# Tuning a nanobody against a DUF5050 domain-containing protein

A tyrosine on a strand of the target, a DUF5050 domain-containing protein, lay at the heart of the site, where residues from all three CDR loops of the starting nanobody met it. Every structure and outcome described here came from computation, and none was measured in the laboratory.

Target sequence: MAEVVANTGVSKDSGYLYYLGKDGNVWRTKMARGGKKTGGGPEMVASAGVTREDGFLYYIDKGGNVARSPMARGRK

Starting nanobody: EVQLVESGGGLVQPGRSLTLSCAASGFSVGLFITGWYRQAPGKQRELVAAIFVDDQVYADSVKGRFTISRDNAKNSIYLQMNSLRPEDTALYYCAAFDTQTDRTYWGQGTQVTVSS

Co-folded model of the target and the binder:
Amino acid sequence: MAEVVANTGVSKDSGYLYYLGKDGNVWRTKMARGGKKTGGGPEMVASAGVTREDGFLYYIDKGGNVARSPMARGRK
Amino acid sequence: EVQLVESGGGLVQPGRSLTLSCAASGFSVGLFITGWYRQAPGKQRELVAAIFVDDQVYADSVKGRFTISRDNAKNSIYLQMNSLRPEDTALYYCAAFDTQTDRTYWGQGTQVTVSS
Repeated sequence: MAEVVANTGVSKDSGYLYYLGKDGNVWRTKMARGGKKTGGGPEMVASAGVTREDGFLYYIDKGGNVARSPMARGRK
Repeated sequence: EVQLVESGGGLVQPGRSLTLSCAASGFSVGLFITGWYRQAPGKQRELVAAIFVDDQVYADSVKGRFTISRDNAKNSIYLQMNSLRPEDTALYYCAAFDTQTDRTYWGQGTQVTVSS
């Protein structure tokens, strides 16, 4: 089951993938090539202060918050 | 070790379809950002499509024609390529990005050639 672990205030823009970076903050990347680029690499978009715990997948949910779910879905 | 093995490339006529597959080992595809890049002769490598959790992104040049998907049970990702054009000719690479380490892993590529 998924649970929210930090509220961030992020609004997700289409065309970006959002993720929890190794620094515990919310990052996004424009993974797609096309149109105008504003940079080349990932950019931090919000502080979250999250420390990862083993056994969980961390991601950014529809509301822009940091969520996690157990990793029972796949190999470790 | 992390490995990514692409398959499904080939020579096809314009307007036809191909499905590329990428079999992953050493990690679960649902845990990394995964996707497809391509490199045409004389060009820089470019992102085609990527998927993470419930989110997907596509290059503008392939939107509406290509679809990325993930099958966690088979630990694989796929690229359905419809309405192929000569400009889609390229070496297609599967890639996986580990958000916990910032490390990217690459397959060796599968060639897609769209020509009469």

Residues are numbered sequentially along each chain, not by an antibody scheme, and the central tyrosine is target Y19. Mutations always refer to the binder. Each design was made from and compared with the incumbent, the best design up to that point.

1. F52L shortened a CDR2 residue whose ring rested on target Y19, L57 and Y59. The design came out far behind in the prediction. It could not be placed reliably on the target, suggesting that leucine was a poor substitute for a broad ring among these tyrosines.

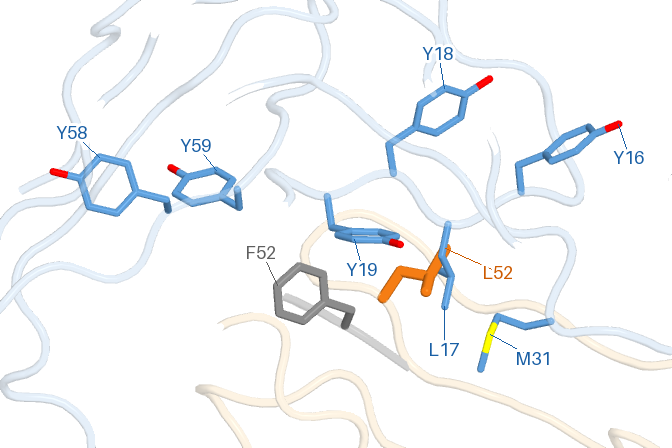
F52L, overlaid on the earlier pose, with the old side chain gray, the new one orange and target residues, including Y19 and Y59, blue. The close-ups each come from a single predicted structure, whose polar contacts are dashed; the text goes by what most predictions agree on, which may be fewer bonds.

2. F52L was paired with F97Y in CDR3, changing two rings that touched target Y19. The prediction put this design far behind too. No dependable pose emerged, and the added hydroxyl evidently did not make up for F52L.

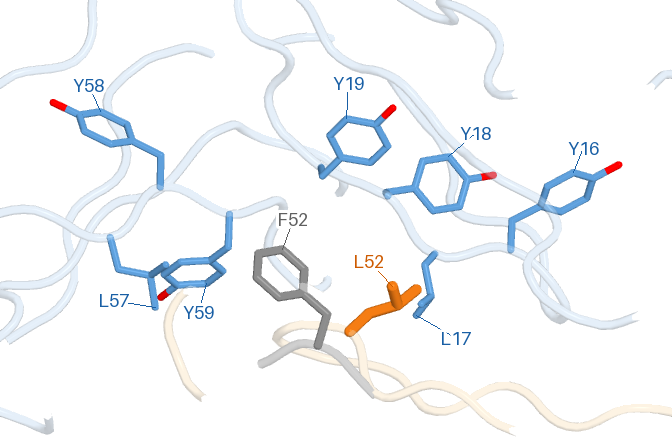
F52L, overlaid on the earlier pose, beside target Y19, L57 and Y59.

3. F27D changed a CDR1 residue without steady target contact, while F52I replaced the ring against target Y19, L57 and Y59. The pair came out behind. Its placement was uncertain, consistent with a need for the ring at binder position 52, although F27D may have contributed.

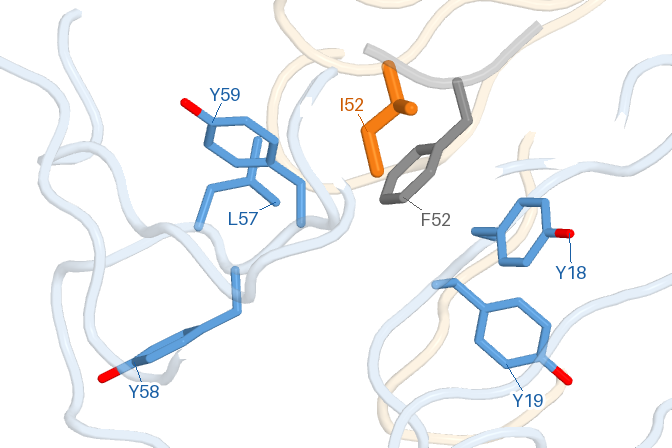
F52I beside target Y19, L57 and Y59.

4. S28A, V57Y and F97L came together. Binder S28 had no regular partner, V57 lay against target G15, Y16, L17 and M31, and F97 touched target Y19. The design fell behind in the prediction. With no trustworthy pose, crowding by the tyrosine and loss of the F97 ring both remained possible causes.

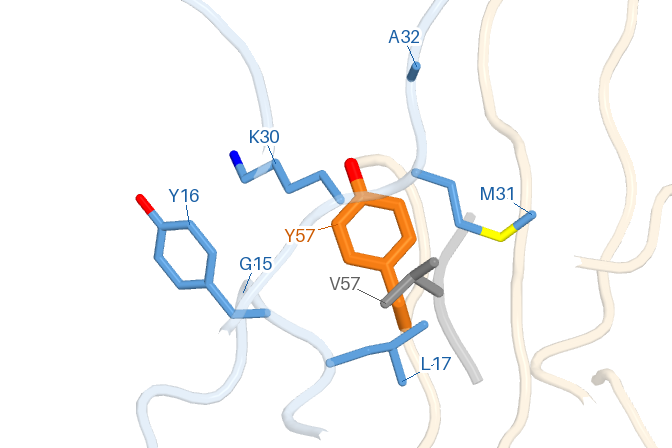
V57Y near target G15, Y16, L17 and M31.

5. D55Y replaced the CDR2 aspartate that formed a salt bridge with target K12. It came out behind. The model settled on no clear arrangement, and either the lost charge or the bulky ring might have been responsible.

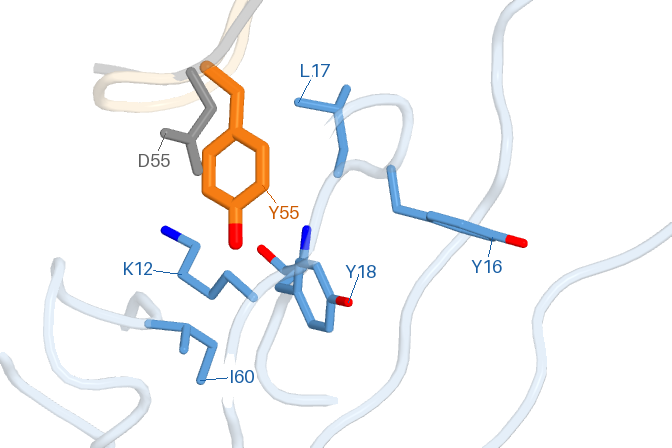
D55Y, overlaid on the earlier pose, near target K12, L17 and Y18.

6. G26A, I33N and I51N altered, respectively, a glycine without lasting contact, an isoleucine against target Y19 and another that grazed target L17. This combination finished far behind, with no convincing pose. Polar amides may have disrupted hydrophobic packing at the interface or within the nanobody, but no single mutation could be blamed.

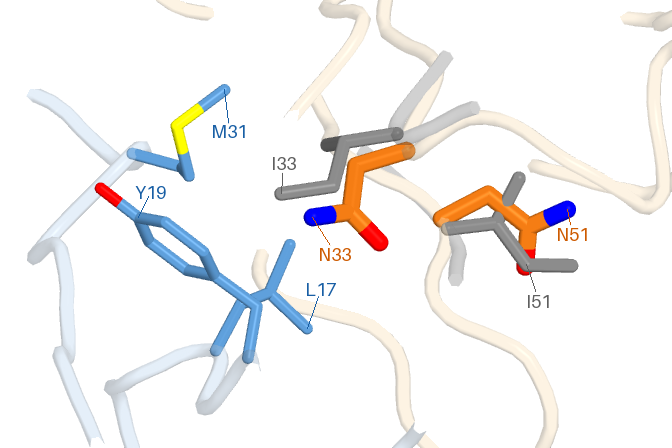
I33N and I51N, overlaid on the earlier pose, with target L17, Y19 and M31.

7. Q100S shortened a CDR3 residue lying against target R52. The design came out ahead in the prediction and replaced the starting nanobody as the incumbent. Serine still touched R52, so the contacts did not explain the gain.

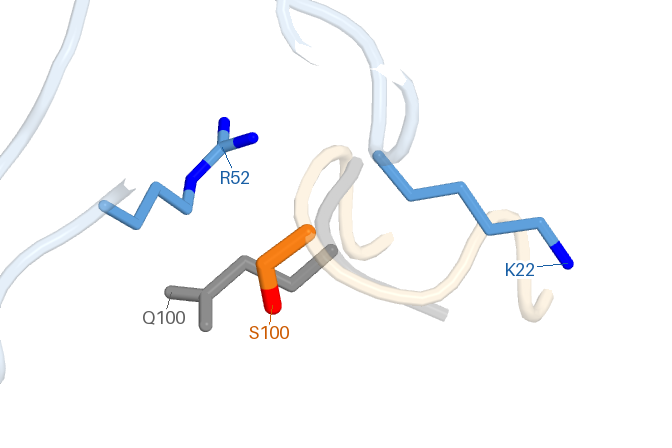
Q100S with target K22 and R52.

8. T99Y enlarged a CDR3 threonine that touched target Y19, hydrogen-bonded to target R52 and shared a backbone hydrogen bond with target K22. The prediction left it far behind. No reliable pose was found, plausibly because tyrosine was too large for this closely surrounded position.

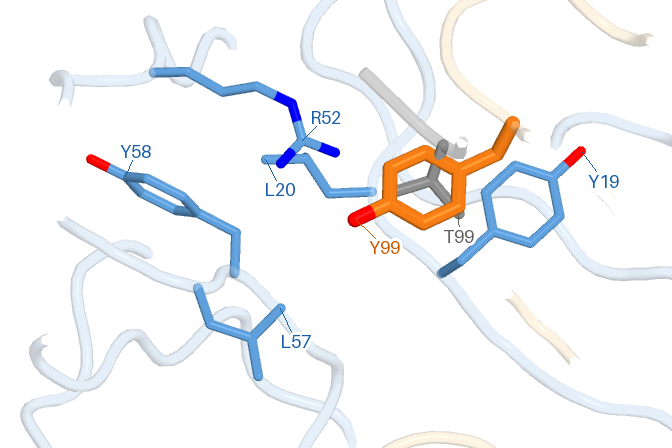
T99Y among target Y19, L20 and R52.

9. S28T and L31N changed CDR1. In the incumbent, S28 hydrogen-bonded to the backbone of target R75, and L31 rested on target L57 and M71. The design came out about level and was not kept. The pose shifted and neither new residue held a steady contact, leaving it unclear why the losses were tolerated.

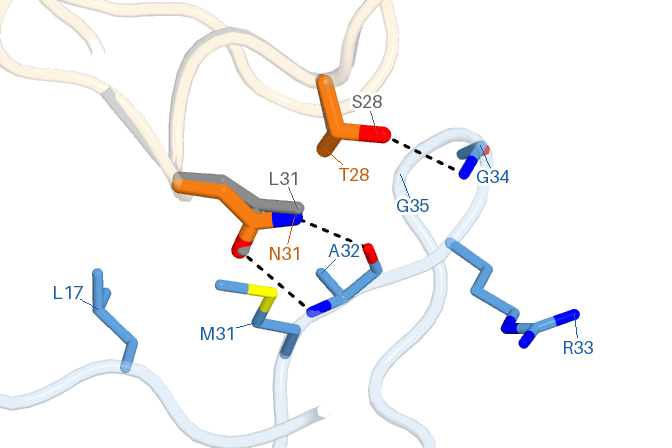
L31N and S28T, with the old binder overlaid on the new pose, and target L17 and M31 through G35.

10. I33M, V57L and the reversion S100Q were combined. Binder I33 had touched target L17 and Y19, V57 had met target G15, Y16 and L17, and S100 had lain against target R52. Coming out ahead in the prediction, this design became the incumbent. The methionine additionally reached target T29, the leucine added target M31, and the glutamine stayed against R52. Binder D60 also gained a salt bridge with target R33. Longer hydrophobic side chains may have filled the interface better, though no mutation was tested alone.

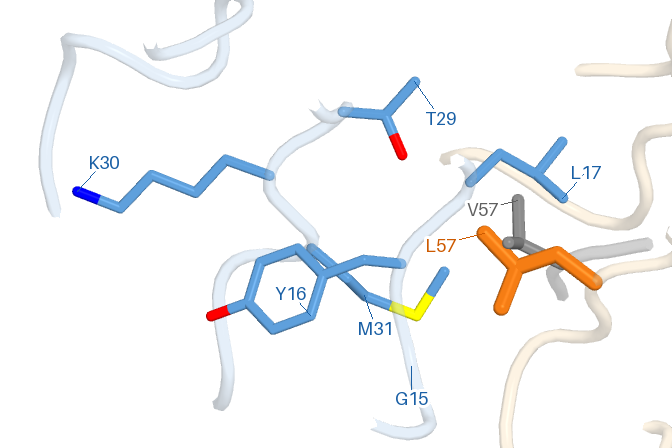
V57L against target G15, Y16, L17 and M31.

11. G30I added a side chain where CDR1 only brushed target L57. It came out behind. The isoleucine packed against that leucine, but binder F52 lost its own contact there, so the new side chain may have displaced a more useful interaction.

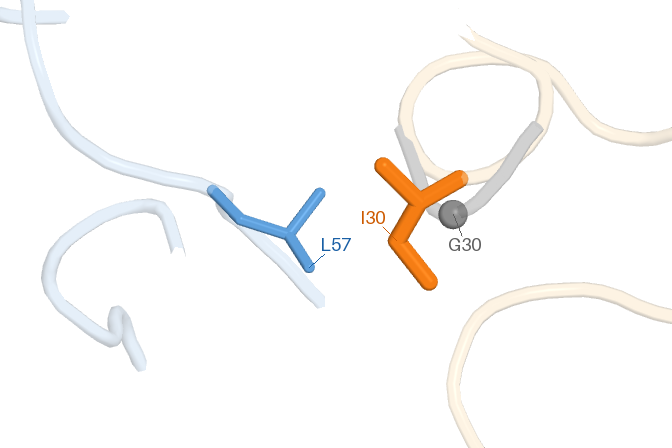
G30I beside target L57.

12. Q56Y replaced a CDR2 glutamine in glancing contact with target L17. The prediction was about even, and the incumbent stayed. Tyrosine also only grazed L17, suggesting that its ring found little to pack against. A new backbone hydrogen bond between binder T99 and target R52 brought no evident advantage.

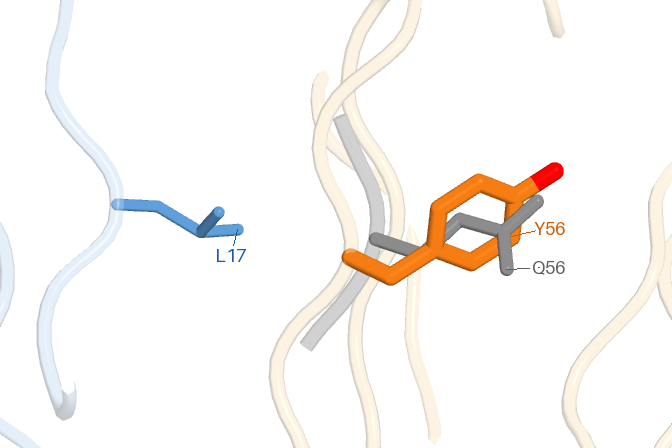
Q56Y beside target L17.

13. M33I changed the methionine against target L17, Y19 and T29, and L57I changed the leucine against target G15, Y16, L17 and M31. The pair came out ahead and was carried forward. In a shifted pose, I33 touched target Y19 and M31, while I57 added target K30 to the leucine's contacts. Framework Y37 packed against target M31 and hydrogen-bonded to the backbones of target M31 and G34, although the binder's D60 salt bridge and T99 hydrogen bond to target R52 disappeared. This incumbent differed from the start only by V57I, so isoleucine probably suited this patch by keeping valine's branching while reaching farther.

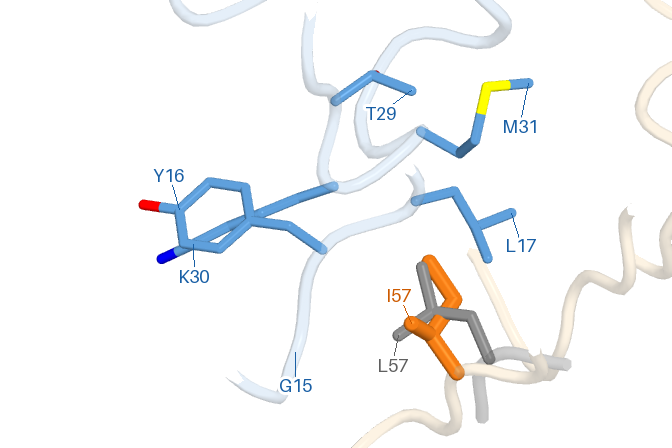
L57I with target G15, Y16, L17, K30 and M31.

14. I57V trimmed the isoleucine spanning target G15, Y16, L17, K30 and M31, while Q100A trimmed the glutamine against target R52. The prediction placed the design behind. Alanine still touched R52, but valine missed K30, and as the pose moved, binder I33 and Y37 lost their hold on target M31. New contacts by binder F52 and T99 apparently did not compensate. The result fitted a preference for isoleucine, though Q100A may have shared the blame.

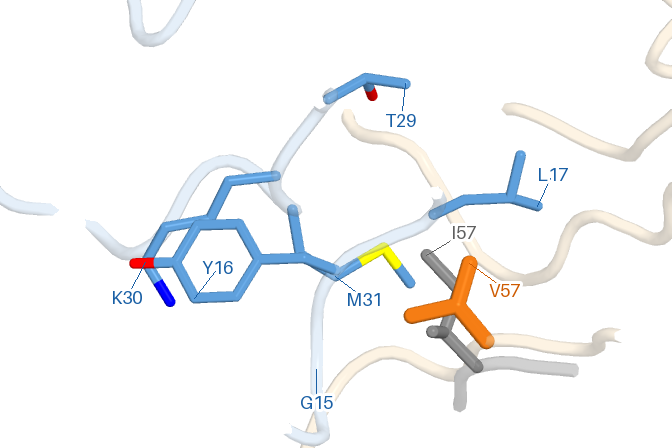
I57V with target G15, Y16, L17, K30 and M31.

15. Q56T and Q100N replaced glutamines that skimmed target L17 and leaned on target R52, respectively. The design came out far behind. Threonine still skimmed L17, and binder N100 and T99 both gained hydrogen bonds to R52. However, binder Y37 lost contact with target G34, and binder F97 with target M31. Loosening the grip on that loop may have outweighed the added bonds.

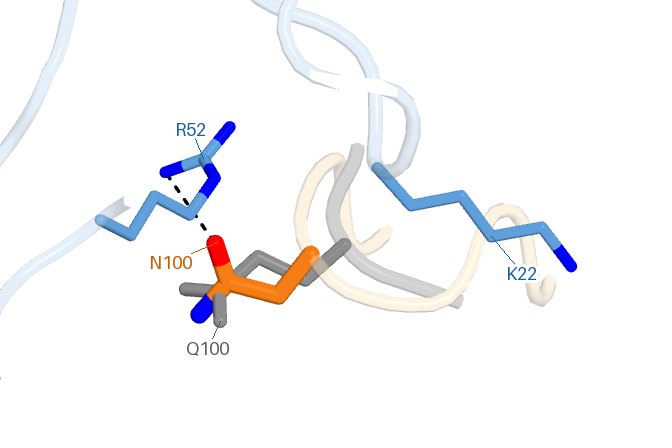
Q100N with target K22 and R52.

16. L31P, Q56T and I57T changed the leucine on target L57 and M71, the glutamine near target L17, and the isoleucine on target G15, Y16, L17, K30 and M31. Together they landed far behind in the prediction. Proline scarcely reached the leucine's partners. T57 hydrogen-bonded to the backbone of target G15 but gave up Y16, K30 and M31, and binder W106 left target G34. Lost packing was a likely cause, despite new contacts from binder D55 to target L17 and Y18.

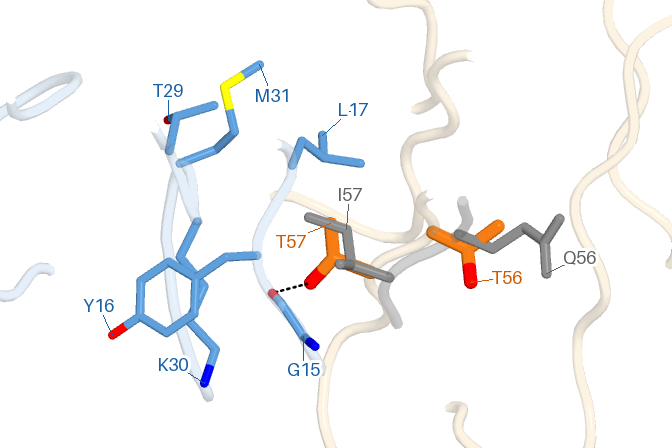
I57T and Q56T near target G15, L17, K30 and M31.

17. D55Q removed the charge paired with target K12, and T99I replaced the threonine against target Y19. This design came out ahead in the prediction and became the incumbent. Q55 packed against target L17 and Y18 and hydrogen-bonded to the Y18 backbone, while I99 stayed on Y19. Binder V53 took over contact with target L57 from F52, and Y37 stopped packing against target M31. Glutamine's fit along the strand, isoleucine's more hydrophobic surface, or both could explain the gain.

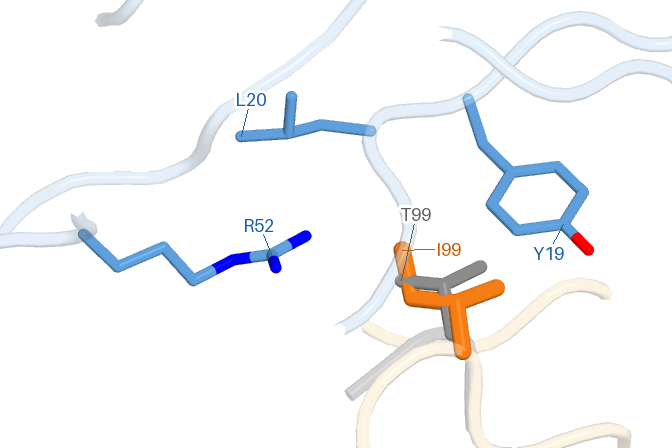
T99I among target Y19, L20 and R52.

Design 17 was the best overall. It carried D55Q, V57I and T99I, and came out far ahead of the starting nanobody in the prediction.

Final nanobody: EVQLVESGGGLVQPGRSLTLSCAASGFSVGLFITGWYRQAPGKQRELVAAIFVDQQIYADSVKGRFTISRDNAKNSIYLQMNSLRPEDTALYYCAAFDIQTDRTYWGQGTQVTVSS

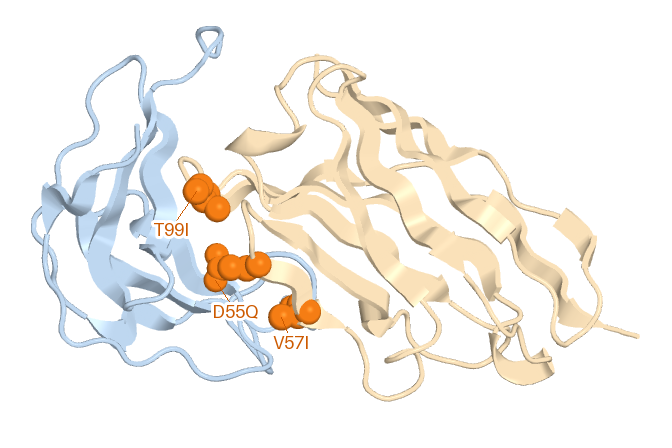
The final complex, with the target pale blue, the binder pale orange and the side chains that differ from the start as orange spheres.

Against this target, the predictions favored a hydrophobic cluster around Y19, supplied by binder I33, F52, F97 and I99, with the clearest case for an aromatic ring at position 52. They also favored isoleucine at binder position 57, against target G15, Y16, L17 and K30. Glutamine at position 55, bonded to the target backbone, did well alongside I99, although the two were never separated.

Around this core, the best design held the target loop from M31 to G35 with binder F97, T104 and the framework residues Y37, Q44, L47 and W106. Binder L31 and V53 covered target L57, Q100 lay against target R52, and D102 formed a salt bridge with target K22. Serine also suited binder position 100 in the starting background.

The predictions disfavored leucine at binder position 52, tyrosine at 55 or 99, and isoleucine at 30. Polar replacements at 33 and 57, and threonine at 56, appeared only in combinations, but all of those fell far behind. Extra hydrogen bonds did not rescue designs that gave up packing on the target loop.